The starting design is a nanobody that sits against the β-strands of ApaG, a protein from Shewanella, with all three of its complementarity-determining regions (CDRs) in contact.

The target sequence is: MSFPIDSIKIKVESHFLAQQSSLLEGKYVFSYTVTIVNLSDINVTLKSRHWIITDANGAESQVKGPGVVGETPTIAPNNAYQYTSGTVFETPVGFMHGRYTMESGLGETFEASIPSFRLAMPGVMQ

The starting nanobody is: QVQLVESGGGLVQPGGSLRLSCAASGSNFFLFDAGWYRQAPGEQRESVASMDFLFNTNYADSVKGRFTISRDNAKNTVALQMNSLKPEDTAVYYCHAVLNAFGQRQSYWGQGTQVTVSS

Backbone model:
């Protein structure tokens, strides 16, 4: 029986950081907070992350690495893990999506998709 | 890749003031959690003041009300204003920065600057 991937719920909230941004230098800084909820009956461990990042000019970049914010958290059944990180765009609008590689308490490796979300400076119409 | 250089240390009398500065090079400083640690001879390094990239601050109880951390992203600097200095504030002060971007954390340390509070 494969792990029920739909039991892992991922939500991302982002915020424009005006004081950290420099419009003159074309640097648009955002925070994003990821919440991962484990609705299964089994522990899951976050092993690695893969971000796909697209700016308003269509330029794409990717970031891969072990864990998140220096951690490889294990999320117990009916519990959540939350973390906040930052990103910088050279356009006032951008998009992020990706996946986490996770491992169940029974040793099964799977990918949990991170839904696409928009990051935009307030007042930008796109 | 990122280098941190402290300045502003020195000798000061009790009750005096100093302003430490830390200049960063080689990366975008506005995604850094930044702070100051200190270490006296024979003691463990301890956190003094910090400011995350969201500008939330934390202070050690022993310095609250006397020390103020600030940052200037245009100059890529973080500063520690130290007022009402006491002999127990004598230590080497280290700038510490943590890049917190794209779900990665990467730590950098300065070389340290000596602060001596003595009459």
């Amino acid at each position: 029986m494969s792990f029920p991937i739909d039991s892992i719920k991922i939500k991302v909230e982002s915020h424009f950081l005006a004081q950290q941004s420099s419009l003159l230098e074309g640097k648009y800084v955002f925070s994003y907070t990821v919440t991962i909820v484990n609705l299964s009956d089994i522990n899951v461990t976050l092993k690695s992350r893969h971000w796909i990042i697209t700016d308003a000019n269509g330029a794409e970049s990717q970031v891969k690495g072990p864990g998140v914010v220096g951690e490889t958290p294990t999320i117990a059944p009916n519990n959540a893990y939350q973390y906040t990180s930052g990103t910088v765009f050279e356009t006032p609008v951008g998009f992020m999506h990706g996946r986490y590689t996770m491992e169940s308490g029974l040793g099964e490796t799977f990918e949990a998709s991170i839904p696409s979300f928009r990051l935009a400076m307030p007042g930008v119409m796109q | 890749q990122v280098q941190l250089v402290e300045s502003g240390g020195g000798l000061v009398q009790p009750g005096g003031s100093l302003r430490l500065s830390c200049a960063a090079s080689g990366s975008n400083f506005f995604l850094f959690d930044a702070g100051w640690y200190r270490q006296a001879p024979g003691e463990q390094r301890e956190s003094v003041a910090s400011m995350d990239f969201l500008f939330n601050t934390n202070y050690a109880d022993s310095v609250k009300g006397r020390f103020t951390i600030s940052r200037d992203n245009a100059k890529n600097t973080v500063a520690l204003q130290m007022n009402s200095l006491k002999p127990e504030d004598t230590a080497v002060y280290y700038c510490h920065a943590v890049l917190n971007a794209f779900g990665q954390r990467q730590s950098y340390w300065g070389q340290g600057t000596q602060v001596t509070v003595s009459s």

Every structure here is predicted, and every effect reflects a computed assessment of the interface, not a measurement. Residues are numbered sequentially along each chain, without an antibody numbering scheme.

In the binder's CDR1, Phe30 rests on target Lys27 and Val29, while Leu31 covers target Gly86, Thr87 and Val88. In CDR2, Phe53 lies against target Leu17, Ser31, Ser85 and Gly86, Leu54 also meets target Leu17, and Phe55 leans on target Gln19 and Gln20. CDR3 supplies most of the hydrogen bonds: the backbones of Asn100 and Phe102 pair with that of target Gly86, and Gly103 bonds to target Tyr32, Ser85 and Val69. Each candidate is compared with the best design so far, called the parent sequence.

The first candidate has tyrosine in place of Asn28 and leucine in place of Phe55, and it scores above the starting design. Asn28 has no steady partner, whereas the tyrosine reaches target Val88. Leucine keeps the phenylalanine's contacts with target Gln19 and Gln20. Covering a nonpolar valine with a ring is a plausible source of the gain, although the two mutations are not tested apart. Both enter the parent sequence.

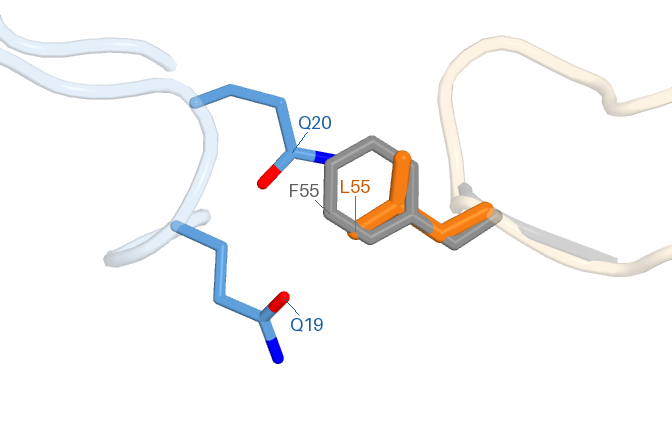
Leucine in place of binder Phe55 beside target Gln19 and Gln20, with the old side chain gray, the new one orange and target residues blue. Dashes in these pictures mark polar contacts in a single prediction; the text goes by what most predictions agree on, which may be fewer bonds.

With arginine in place of Asn100 and serine in place of Phe102, the next candidate scores below the parent sequence. Both positions still pair with target Gly86, and the arginine adds a hydrogen bond to the backbone of target Thr84. Serine, however, keeps only Val63 of the target patch formed by Ile53, Val63 and Thr87, and binder Tyr28 and Phe30 both lose target Val88. The CDR3 changes may therefore disturb the seating of CDR1.

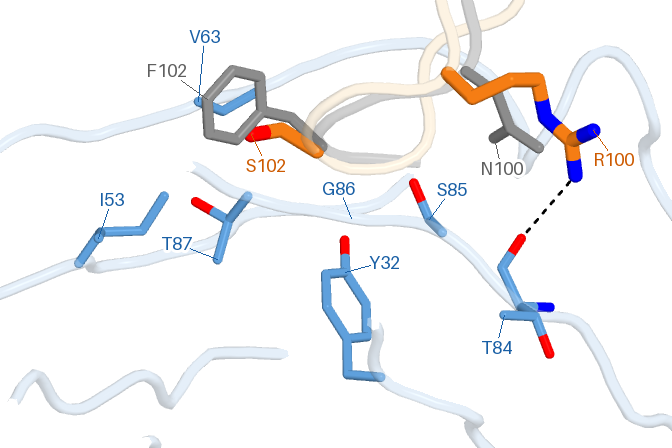
Arginine at binder position 100 and serine at 102, with target Ile53, Val63 and Thr84 to Thr87.

Glutamine in place of Phe30, together with asparagine in place of Leu55, also scores below the parent sequence. Position 30 gives up target Lys27, Val29 and Val88 to lie against Gln20. Position 55 exchanges its packing against target Gln19 and Gln20 for a hydrogen bond to Gln19. A surface hydrogen bond competes with water, so it may be poor compensation for lost packing.

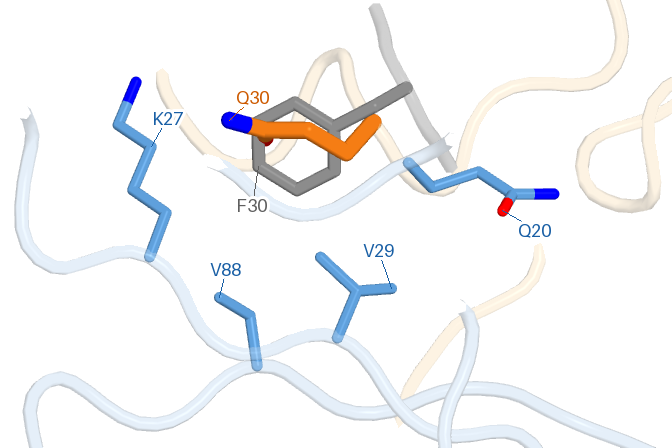
Glutamine in place of binder Phe30, with target Gln20, Lys27, Val29 and Val88.

A candidate with alanine in place of both Phe30 and Phe102 scores far above the parent sequence. Ala30 only grazes target Gln20 and Val29. Ala102 loses target Ile53 and Thr87 but retains Val63 and the backbone hydrogen bonds to Arg49, Ser85 and Gly86. Binder Asn100 now also packs against target Ser85. Smaller side chains may let the loops settle more comfortably, but the contacts, which mostly shrink, do not explain so large a gain. Both alanines are carried forward.

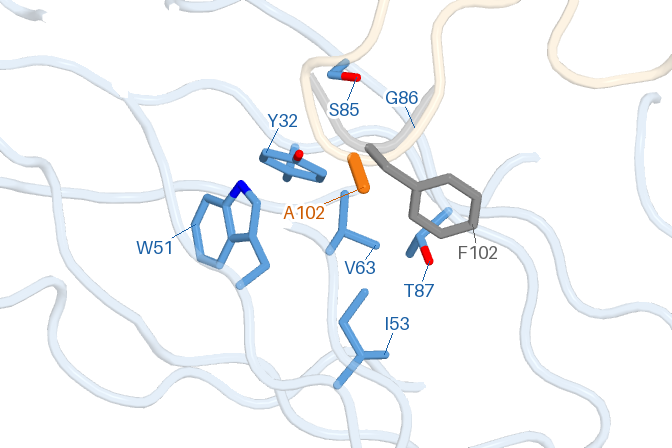
Alanine in place of binder Phe102, with target Trp51, Ile53, Val63 and Thr87.

Putting glycine in place of Leu54 and arginine in place of Ala102 gives a candidate that scores below the new parent sequence. Glycine has no side chain to lay on target Leu17. Arginine preserves the backbone bonds and reaches target Ile53 and Thr87, but it brings a positive charge into the neighborhood of target Arg49. Either that charge or the lost contact between leucines could be responsible.

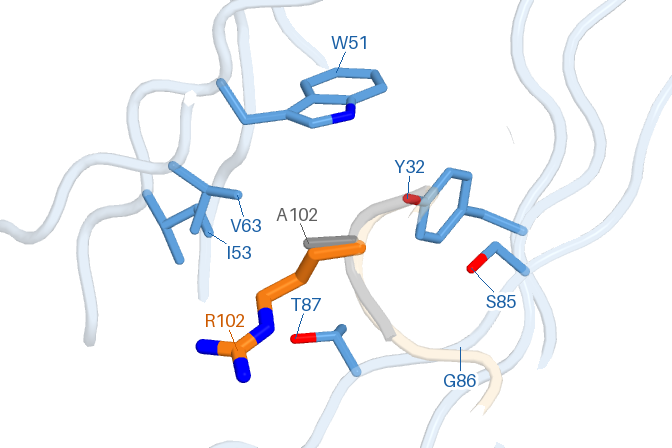
Arginine in place of binder Ala102, with target Ile53, Val63 and Ser85 to Thr87.

The candidate with tyrosine in place of both Phe53 and Gly103 scores far below the parent sequence. No reliable complex is predicted, so only the old contacts offer clues. Gly103 holds its backbone close to target Tyr32, Val69 and Ser85, probably leaving no room for a ring. An added hydroxyl at position 53 might also fit poorly near target Leu17 and Ser31.

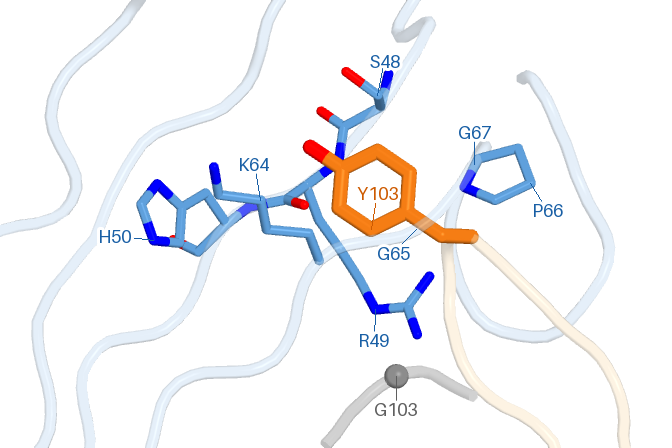
Tyrosine in place of binder Gly103, laid onto the parent's pose, with target Ser48 to His50 and Lys64 to Gly67.

Asparagine in place of Ala30 and phenylalanine in place of Gly103 likewise score far below the parent sequence, and the nanobody's placement is again uncertain. Ala30 has little contact to lose, whereas Gly103 has its backbone hydrogen bonds. Since this candidate and the previous one both put a ring at position 103, crowding there is the simplest inference.

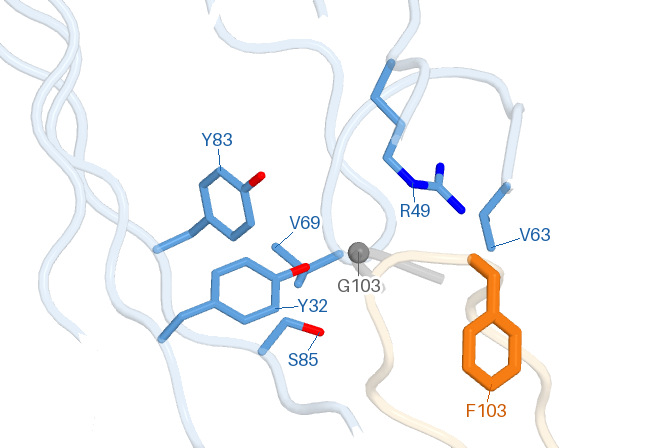
Phenylalanine in place of binder Gly103, laid onto the parent's pose, with target Tyr32, Arg49, Val69, Tyr83 and Ser85.

Another candidate combines isoleucine in place of Val98, tyrosine in place of Ala101, glutamate in place of Gln106 and glutamine in place of Ser107. It scores above the parent sequence. Where Ala101 merely brushes target Ser85 and Gly86, the tyrosine lies on Val63 and Thr87, whose methyl groups suit an aromatic face. The other three positions have no steady target contact before or after. Elsewhere, binder Ala30 settles onto target Gln20 and Val29, and binder Gln104 onto target Val63, while binder Asn100 loses its hold on target Ser85. Tyr101 is the most visible change, but the gain belongs to the group, and all four mutations are kept.

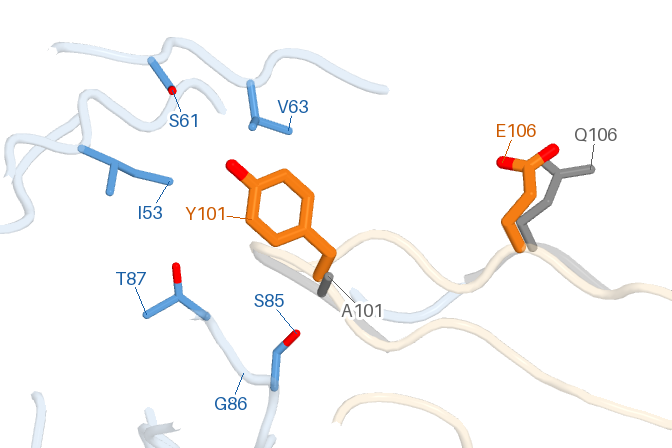
Tyrosine at binder position 101 and glutamate at 106, with target Ile53, Ser61, Val63 and Thr87.

With serine in place of Leu31 and asparagine in place of Leu54, the design scores far below this updated parent sequence. Leu31 spans target Gly86 to Val88, but serine hardly reaches Val88. Asparagine only skims target Leu17 and Gln20, and binder Phe53 loses target Gly86. A new contact between binder Asn73 and target Gln20 does not make up the difference. The likely cost is the loss of nonpolar packing in two loops at once.

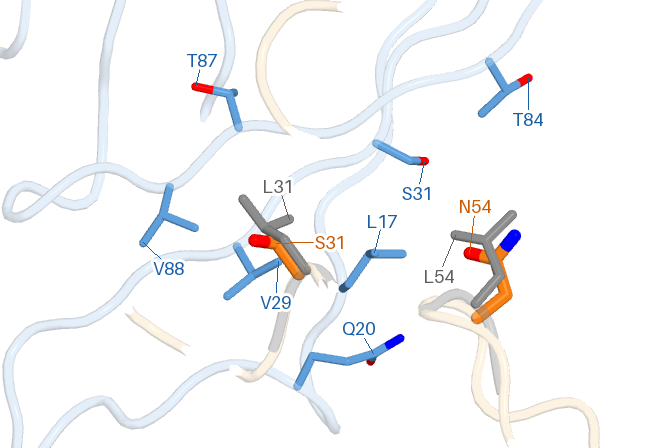
Serine at binder position 31 and asparagine at 54, with target Leu17, Gln20, Thr87 and Val88.

Tyrosine in place of Leu31, paired with leucine in place of Phe53, also scores far below the parent sequence. The tyrosine leaves target Thr87 and Val88 for Val29 and a hydrogen bond to the backbone of target Phe30. Leu53 keeps target Leu17 and Ser85 but misses Ser31 and Gly86. Binder Tyr28 gains target Lys27 and binder Asn100 regains target Ser85, yet Tyr101 and Gln104 both come off target Val63. Shape appears to matter here as well as hydrophobicity.

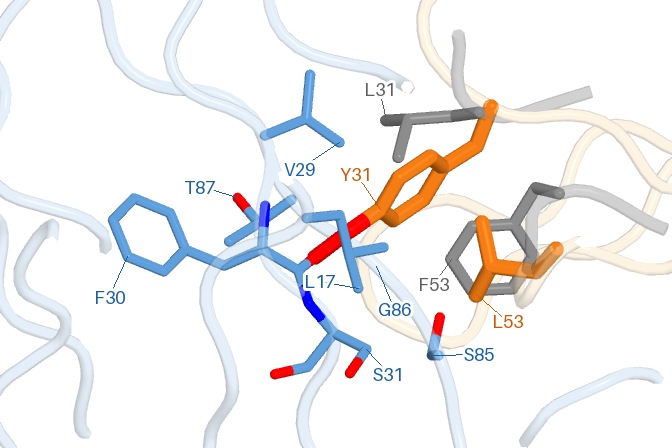
Tyrosine at binder position 31 and leucine at 53, with target Leu17, Val29, Phe30, Ser31 and Gly86.

A candidate carrying valine in place of Ala30 and methionine in place of Leu55 scores about level with the parent sequence, which is retained. Val30 keeps target Val29 but not Gln20, and Met55 keeps target Gln20 but not Gln19. This part of the interface seems to tolerate modest exchanges among nonpolar side chains.

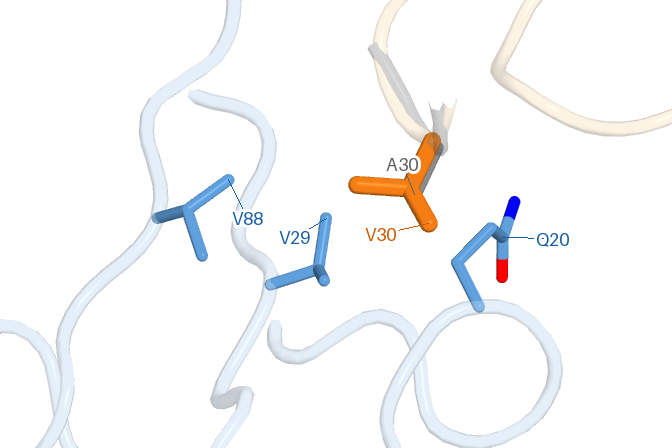
Valine in place of binder Ala30, with target Gln20, Val29 and Val88.

Isoleucine in place of Gly103 and tryptophan in place of Arg105 score far below the parent sequence. Both original residues engage target Val69, the glycine through its backbone and the arginine by packing, and the candidate has no dependable docked arrangement. Tryptophan may contribute, but the result suggests that a branched side chain fits position 103 no better than a ring does.

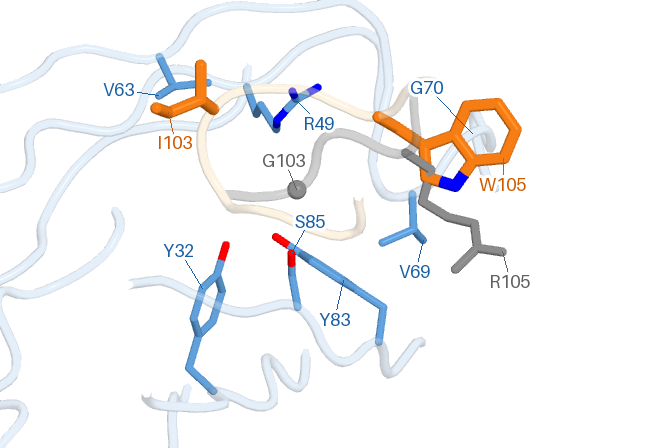
Isoleucine at binder position 103 and tryptophan at 105, laid onto the parent's pose, with target Tyr32, Val69, Gly70 and Tyr83.

With histidine in place of Tyr101 and tryptophan in place of Ala102, the candidate scores about the same as the parent sequence and is not adopted. Histidine gives up the tyrosine's firm contact with target Val63 and Thr87, and binder Gln104 loses Val63 too. Tryptophan, however, covers target Ile53, Ser61, Val63 and Thr87, forms a hydrogen bond to Thr87 and keeps the backbone bonds. Position 102 can thus hold a large ring, which may offset the loss next door.

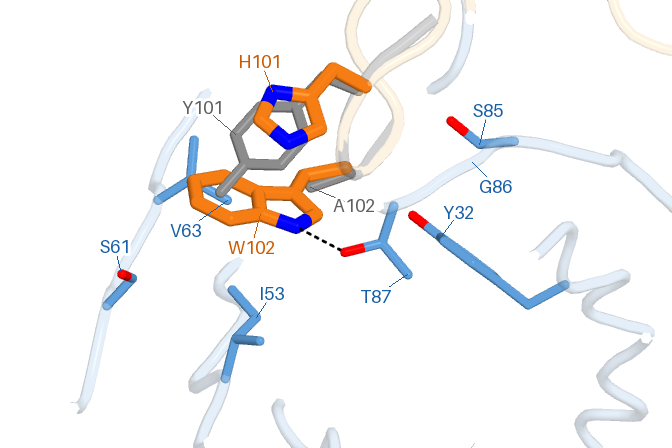
Histidine at binder position 101 and tryptophan at 102, with target Ile53, Ser61, Val63 and Thr87.

The next candidate has aspartate in place of Tyr28, tryptophan in place of Leu55, valine in place of Ala102 and leucine in place of Gly103. It scores far below the parent sequence and cannot be placed on the target with confidence. Aspartate is an unlikely substitute for a ring against target Val88, and any of the four mutations could contribute. Still, the outcome matches that of every other candidate lacking Gly103.

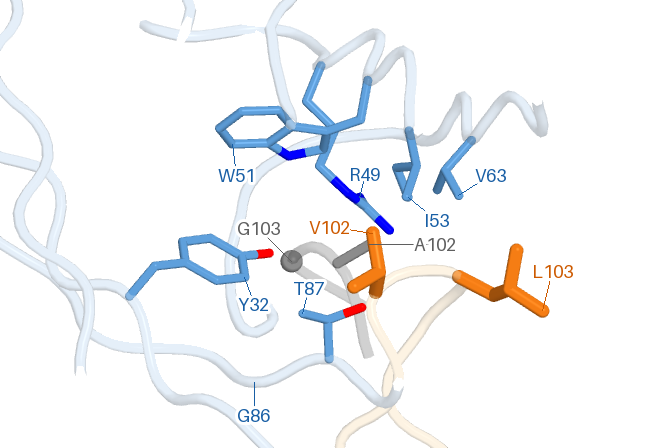
Valine at binder position 102 and leucine at 103, with target Tyr32, Arg49, Trp51 and Val63.

Leucine in place of Tyr28, glycine in place of both Ala102 and Gln104, and lysine in place of Arg105 together score roughly on a par with the parent sequence, which stays unchanged. Leucine still covers target Val88, and lysine target Val69. The glycines give up target Val63, and binder Ala30 loses target Gln20, but Gly102 maintains the backbone bonds to target Arg49 and Gly86. Those bonds may matter more than the alanine's methyl group.

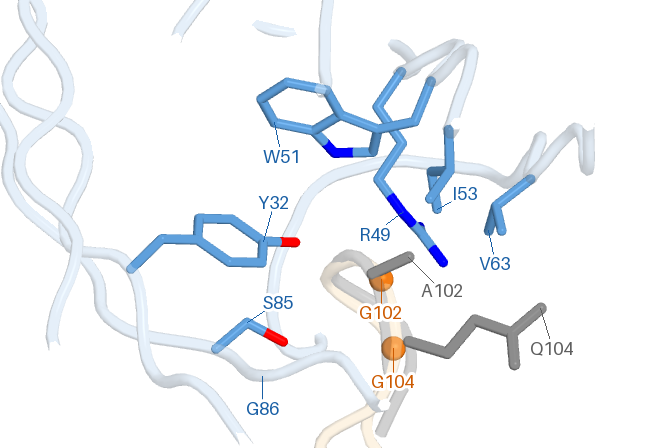
Glycine at binder positions 102 and 104, with target Arg49, Val63, Ser85 and Gly86.

A candidate with asparagine in place of Tyr28, glycine in place of Leu55 and phenylalanine in place of both Tyr101 and Ala102 scores far below the parent sequence. Asn28 leaves target Val88, Gly55 scarcely meets target Gln20, and Phe101 slips off target Val63 and Thr87. Binder Ala30 and Gln104 lose target Val29 and Val63, respectively. Phe102 spreads over target Ile53, Val63, Thr87 and Met96, but apparently cannot compensate for losses in all three loops.

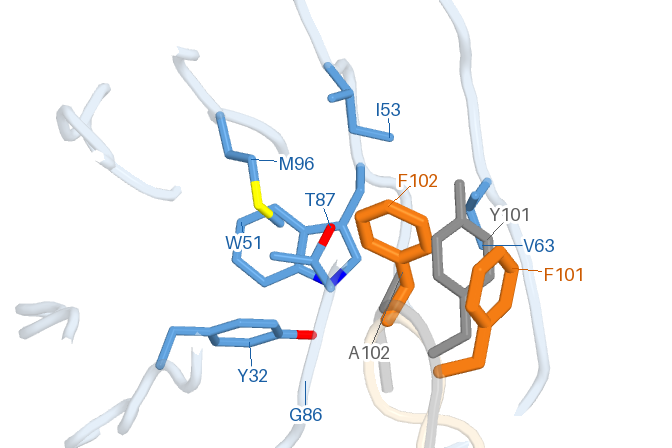
Phenylalanine at binder positions 101 and 102, with target Ile53, Val63, Thr87 and Met96.

The best design is therefore the parent sequence carrying Tyr28, Ala30, Leu55, Ile98, Tyr101, Ala102, Glu106 and Gln107. It scores far above the starting design, and its interface is predicted with confidence.

Its sequence is: QVQLVESGGGLVQPGGSLRLSCAASGSYFALFDAGWYRQAPGEQRESVASMDFLLNTNYADSVKGRFTISRDNAKNTVALQMNSLKPEDTAVYYCHAILNYAGQREQYWGQGTQVTVSS

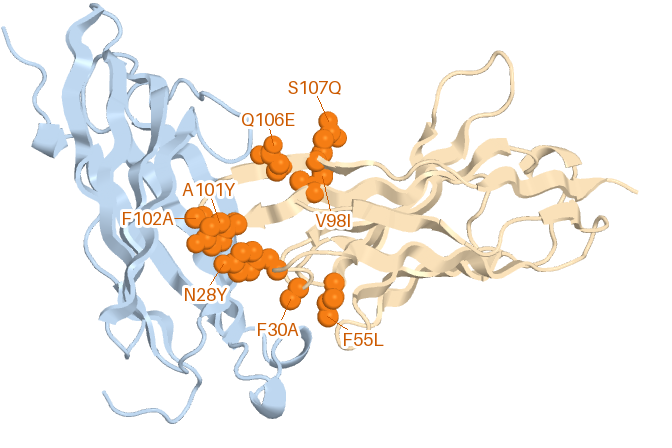
The whole final complex, with the target pale blue, the binder pale orange and side chains that differ from the start as orange spheres.

Against this face of ApaG, the predictions favor a CDR3 backbone that lies close to the target, with position 102 hydrogen-bonded to target Arg49 and Gly86, and a glycine at 103 bonded to target Tyr32, Val69 and Ser85. Around this they favor well-fitted nonpolar packing: binder Leu31 over target Gly86 to Val88, and binder Phe53 and Leu54 against target Leu17. Tyrosine or leucine at binder position 28 suits target Val88, leucine or methionine at 55 suits target Gln20, and arginine or lysine at 105 suits target Val69. A small nonpolar residue serves at 30. Target Val63 and Thr87 can be covered by Tyr101 beside a small residue at 102, or about equally well by Trp102 beside His101.

The predictions disfavor bulky side chains at binder position 103 most consistently, and they also go against designs that replace Leu31, Phe53 or Leu54, or put glycine or asparagine at 55. Because every candidate carries several mutations, these preferences are inferred from combinations, and any gain in affinity remains a prediction.